The target is DNA polymerase III subunit chi from Burkholderiaceae.

Target sequence: MHDVAQFFLTFNIFFMTRIDFFSNAPNRLDYVARLLNKVHTAQQTAVVYGDPRILNALSDALWHNPAFLAHDVQPNVSLSHSAPIVLISEAMLDFPHHNVLINLSDDTPSFFASFNRLIEVVPNEDAPKQAARDRWGFYKARGYVLTHHDIAAKKAAHHSS

Starting minibinder sequence: MSEEERKERLKEIFKEMFEVGEEFKEKLRKLKDEEKFKELEDLRSEAHKLVLKLEKDIENPTEETVKKLEEALEAIKEVKKAIEEAL

This is the structural model for those sequences.
Amino acid sequence: MHDVAQFFLTFNIFFMTRIDFFSNAPNRLDYVARLLNKVHTAQQTAVVYGDPRILNALSDALWHNPAFLAHDVQPNVSLSHSAPIVLISEAMLDFPHHNVLINLSDDTPSFFASFNRLIEVVPNEDAPKQAARDRWGFYKARGYVLTHHDIAAKKAAHHSS
Amino acid sequence: MSEEERKERLKEIFKEMFEVGEEFKEKLRKLKDEEKFKELEDLRSEAHKLVLKLEKDIENPTEETVKKLEEALEAIKEVKKAIEEAL
């Protein structure tokens, strides 16, 4: 049994998509592949949204990953026999699963609210980083629960006191 | 209403809001119209703001606090009704 403050927090967490921003990855693509491996190990599913060039590079990395992470690439997405990982470059509404959305684009994915979790992996370059800050503001203004993970700071804490 | 009764009423309202919110997300996944999707998310956001405004009041709720949260619940129910009509 929780007090009123706990009910307030529970409502905000479960009513909406949980949103996580990851910043300062030394290699963004390697980090995304590791996130997808964690999703797969947890027996969860993911949709990755980004431009075709980054998705092609990600697809190559996933086939060379020790786990050989099976994935579908838009437009070849089966709603009935879907791969646990789906890569898309154009907005859609008909998804085979709604657990995790990973945003690698500079845009706000119009469909993000139908997912349980949205993960933003922020590029290190100034313009895309500013676009990510704008999306943070957009989500925050709409009441979403946001968590920020600084990958570089996390590594520093692990190697030192 | 005593303070304890007001707190219990707030808890009841939040439980109902949670149930409505879960139904909203499941129905949102069934929408096929992107413009309706965006419109309904905007309505949800506006209704949710009514709840957020009460964050500082919920620990020591007045009768007005309860009334405002009840109004927020009704706004959330109207959002659910809107999505049901859009399906």

All structures and binding outcomes described here are computational predictions, not measurements.

## Variant 1: K25Q

The K25Q variant is predicted to bind better than the starting design. In binder helix 1, K25 only grazes the target, whereas Q25 hydrogen-bonds to the backbone of target A113 and F115. Neighbouring binder F24 also gains contact with target F15. A neutral amide, able to both donate and accept hydrogen bonds, probably suits this exposed backbone better than a long, charged lysine. This variant becomes the template.

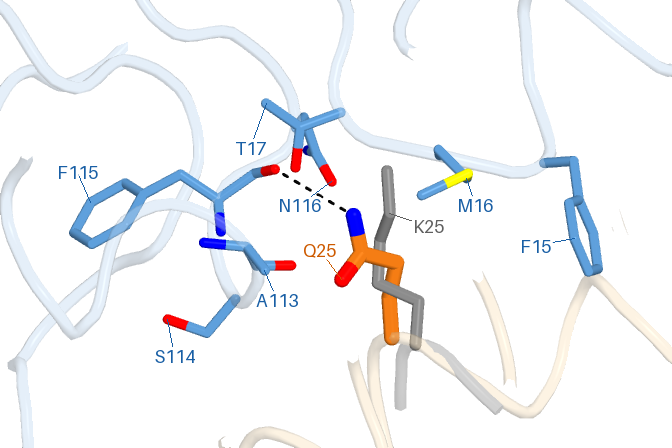
K25Q beside target A113, S114 and F115, with the old side chain in gray, the new one in orange and target residues in blue. Throughout, dashed lines are the polar contacts of just the one model drawn; the text follows the consensus of the predictions, so the two can differ.

## Variant 2: F24I

For F24I, the prediction is an improvement over the template. F24, in binder helix 1, rests against target F15, which the smaller isoleucine hardly reaches. The contacts do not explain the gain. F24I is carried forward with K25Q.

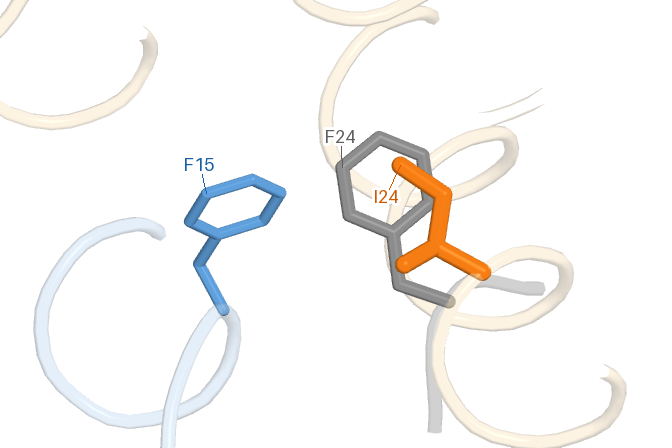
F24I shown with target F15.

## Variant 3: E34D and K38S

Predicted affinity after E34D and K38S is reduced. In binder helix 2, E34 and K38 both lie against target S110, and E34 hydrogen-bonds to it. D34 keeps the charge but loses that bond, S38 makes no consistent contact, and binder L52 loses contact with target G143. The shorter side chains probably lack the necessary reach, although their effects cannot be separated. The template is retained.

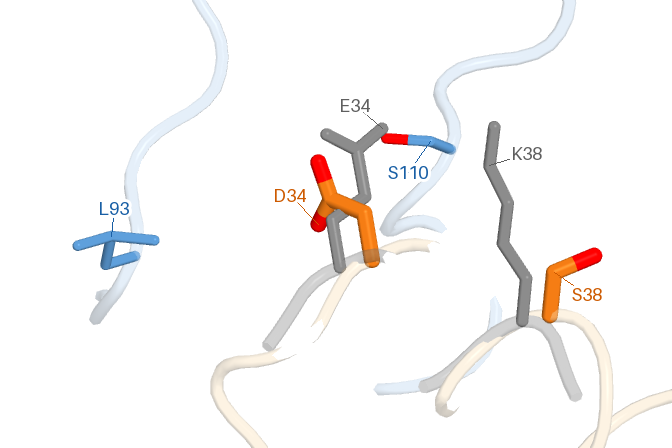
E34D and K38S shown with target L93 and S110.

## Variant 4: F14N and E59A

Modelled binding of the variant carrying F14N and E59A is severely impaired. Binder F14, in helix 1, sits among target F7, F8 and F11; N14 no longer reaches F11. In a binder loop, A59 gives up the contact of E59 with target A5. Binder K7 and K11 also lose contacts with the target N-terminus, although binder E41 gains a salt bridge to target R142. A small polar residue in an aromatic cluster is a plausible cause, but neither mutation is tested alone. Neither is kept.

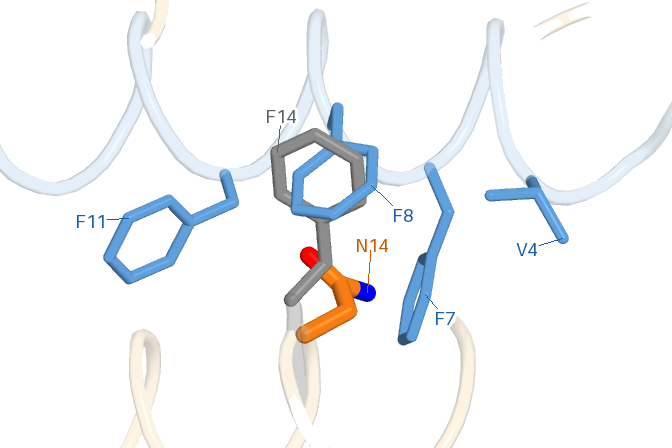
F14N shown with target V4, F7, F8 and F11.

## Variant 5: F14W

F14W amounts to a large predicted setback. Tryptophan touches target F7, F8 and F11 just as phenylalanine does, while binder E59 loses contact with target A5. So small a change in contacts explains little, but the larger indole may fit poorly against this target helix. The template keeps F14.

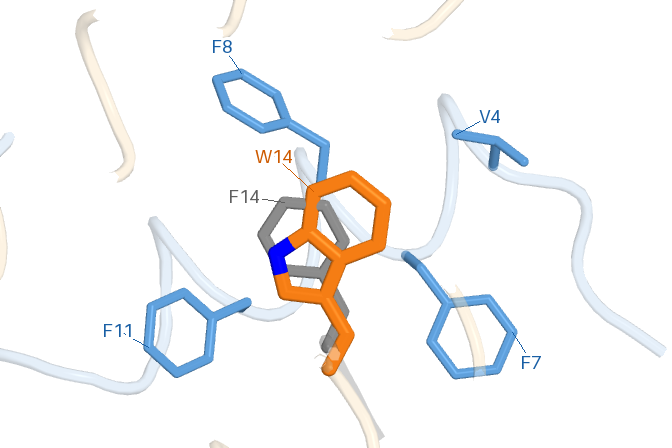
F14W beside target V4, F7, F8 and F11.

## Variant 6: F14Y

Affinity after F14Y is expected to fall, though less than with tryptophan. The ring again meets target F7, F8 and F11, and the contact between binder E59 and target A5 is again lost. Tyrosine adds only a hydroxyl, which may be costly to accommodate among nonpolar rings. The mutation is not adopted.

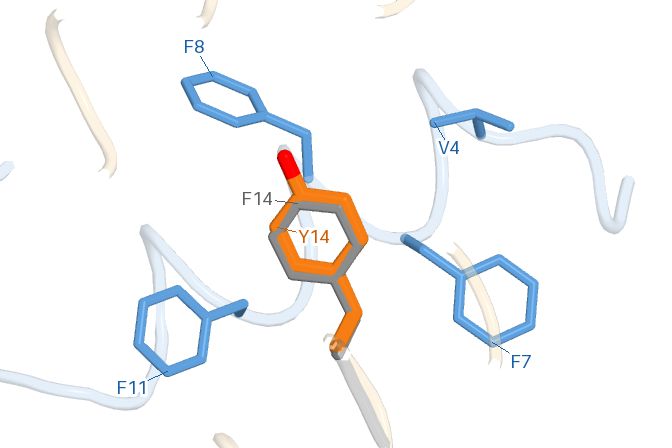
F14Y alongside target V4, F7, F8 and F11.

## Variant 7: H48Y

The H48Y variant is strongly impaired in predicted binding. H48, in binder helix 2, lies against target F15 and M16 and hydrogen-bonds to target N12 and the G143 backbone. Tyrosine keeps the nonpolar contacts and adds target F11, but forms neither bond. Binder F18 also changes partners, and binder Q25 loses its bond to target A113. The site appears to favor the compact imidazole and its polar nitrogens over a larger ring. H48 stays.

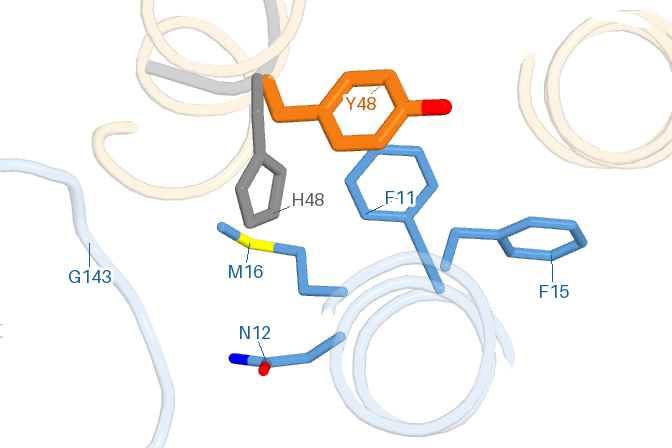
H48Y shown with target F11, N12, F15, M16 and G143.

## Variant 8: Q25F

The computed result for Q25F is a major setback. Binder Q25 hydrogen-bonds to the target A113 backbone and rests on target S114, whereas phenylalanine only skims the region. Contacts shift elsewhere too: binder F14, for example, gains target V4 but loses target F11. Together with K25Q, this suggests that position 25 depends on a well-placed hydrogen bond, which bulk cannot replace. The template keeps Q25.

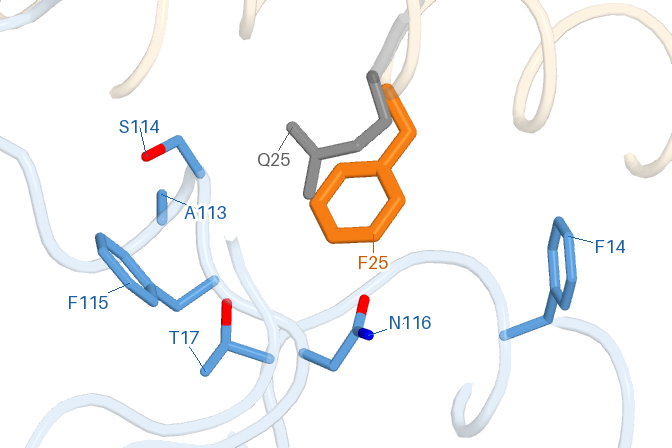
Q25F shown with target F14, T17, A113, S114, F115 and N116.

## Variant 9: R44E

Predicted affinity after R44E is sharply reduced. R44, in binder helix 2, runs along target F15 and M16 and hydrogen-bonds to the backbone of target F15 and A113. The variant cannot be placed reliably on the target, so its contacts are unknown. Glutamate is shorter, oppositely charged and unable to donate to backbone carbonyls, any of which could matter. R44 is retained.

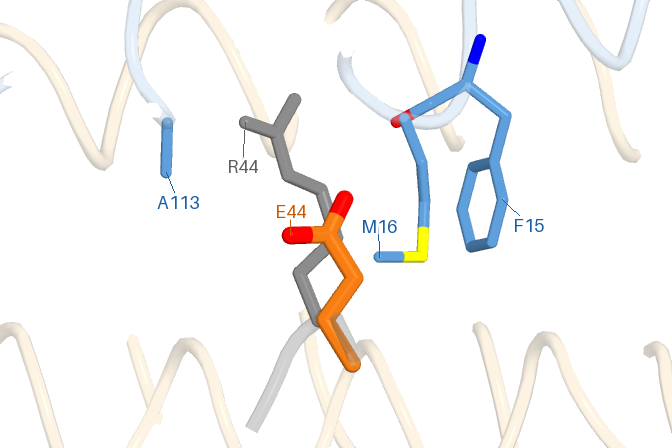
R44E shown with target F15, M16 and A113.

## Variant 10: E41A and K49L

With E41A and K49L, modelled binding is improved. In binder helix 2, E41 touches target A113 and hydrogen-bonds to target Y144, while K49 touches target R142 and bonds to the target A141 backbone. Both replacements make only marginal contact, but binder S45 now meets target M16, and binder H48 meets target F11. Removing the flexible, charged side chains may let the helix seat better, although neither mutation can be credited individually. Both enter the template.

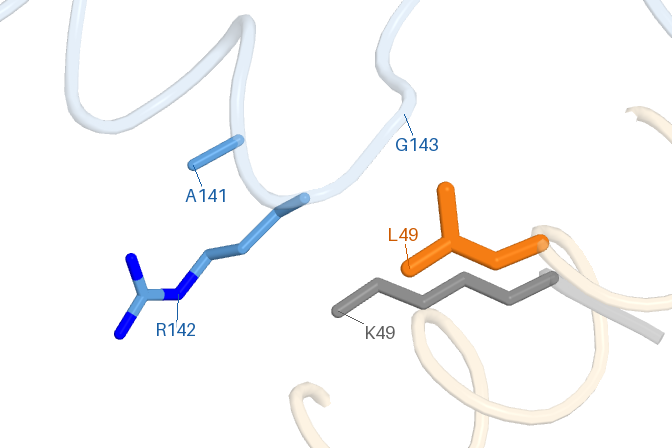
K49L shown with target A141, R142 and G143.

## Variant 11: D33W and S45H

Together, D33W and S45H are a large predicted setback. D33, in a binder loop, only brushes target L93. S45, in binder helix 2, fits against target M16 and R142 and hydrogen-bonds to the R142 backbone. The modelled complex is too uncertain to assign new contacts. Histidine may crowd a space suited to serine, but a contribution from D33W cannot be excluded. Neither is carried forward.

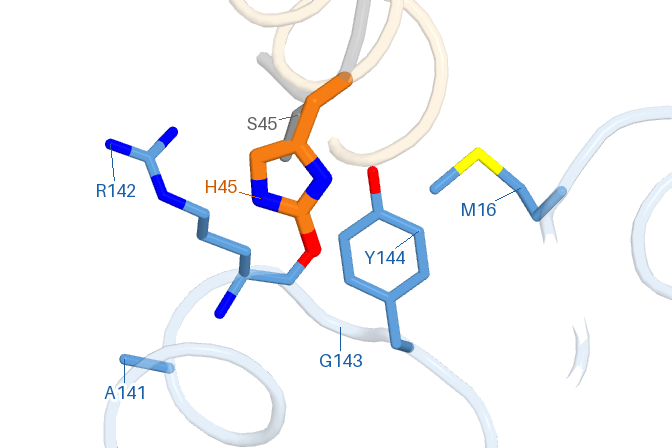
S45H shown with target M16 and A141 through Y144.

## Variant 12: R29H

Computed affinity after R29H is reduced. In binder helix 1, histidine preserves arginine's contacts with target H98 and S114, including the bond to the S114 backbone, but loses the hydrogen bond to target N116. Binder Q25 also switches its backbone bond from target A113 to S114. Arginine's length and multiple donors probably span this surface better. The template keeps R29.

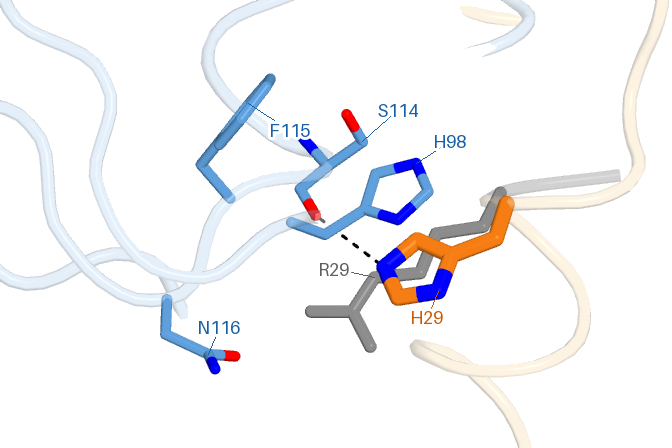
R29H shown with target H98, S114, F115 and N116.

## Variant 13: I58W

Predicted binding of the I58W variant is essentially unchanged. I58, at the end of binder helix 2, contacts target V4 and F8, and tryptophan extends this to target A5. Binder F14 and L52 also gain contacts with target V4 and F8, respectively. The added contact brings no evident benefit, and I58 remains.

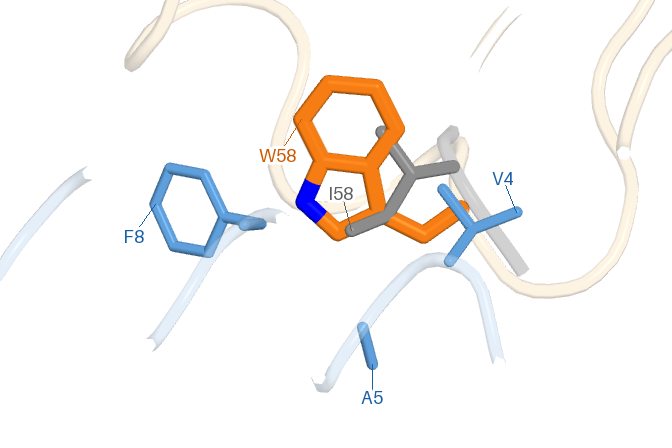
I58W shown with target V4, A5 and F8.

## Variant 14: L49W and E59F

L49W with E59F is predicted to be a roughly neutral change. Unlike binder L49, W49 lies along target A141, R142 and G143 and hydrogen-bonds to the A141 backbone. Binder F59 settles on target A5, which E59 scarcely reaches, while binder H48 loses contact with target F11. Gains and losses may cancel, or the new contacts may contribute little. The template is retained.

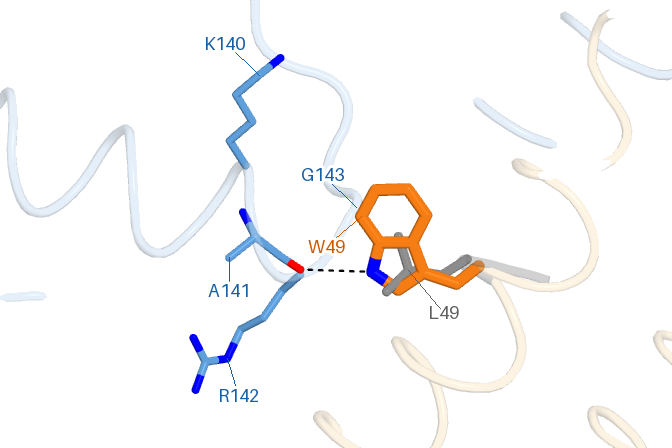
L49W shown with target K140, A141, R142 and G143.

## Variant 15: I58N

Expected affinity after I58N is about the same. Asparagine keeps the contacts with target V4 and F8 and adds A5. Binder H48 and E55 gain interactions with target N12, and binder L54 with target F8, while binder K11 releases target H2, D3 and V4. Since aliphatic, aromatic and polar residues fare alike, position 58 appears permissive. The mutation is not adopted.

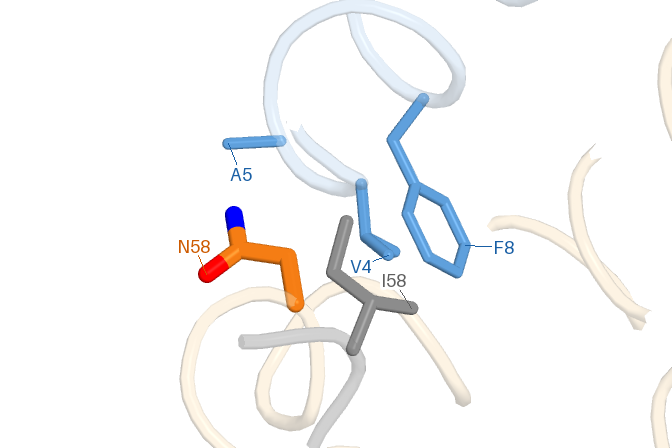
I58N beside target V4, A5 and F8.

## Final design and target preferences

The best design is variant 10, which carries F24I, K25Q, E41A and K49L. It is predicted to bind far better than the starting design, with a confidently modelled interface.

Final sequence: MSEEERKERLKEIFKEMFEVGEEIQEKLRKLKDEEKFKELADLRSEAHLLVLKLEKDIENPTEETVKKLEEALEAIKEVKKAIEEAL

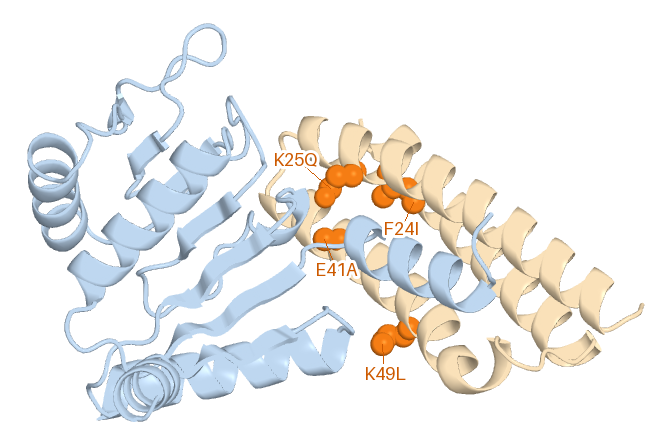
The final complex, with the target in pale blue, the binder in pale orange and side chains that differ from the start as orange spheres.

The predictions favor a binder that covers the target's aromatic helix (F7, F8, F11, F14 and F15) with fitted nonpolar side chains and makes specific hydrogen bonds beside it. At binder position 14, phenylalanine is preferred to larger aromatics. Binder M17, F18, V51 and I76 extend this cover, F37 occupies a patch around target L93 and F111, and K32 and D42 form salt bridges with target D94 and R142, although none of these positions is varied.

The favored polar residues on the binder are Q25 and R44 for the target A113 backbone, R29 for target S114 and N116, and H48 for target N12 and G143. Isoleucine is preferred to phenylalanine at binder position 24. Paired mutations give more tentative support to binder E34, K38, a small S45, and uncharged residues at 41 and 49.

Extra bulk at binder positions 49, 58 and 59 is tolerated without predicted gain. The predictions argue against enlarging binder F14, shortening R29, reversing the charge of R44, or trading the hydrogen bonds of Q25 and H48 for larger aromatic rings.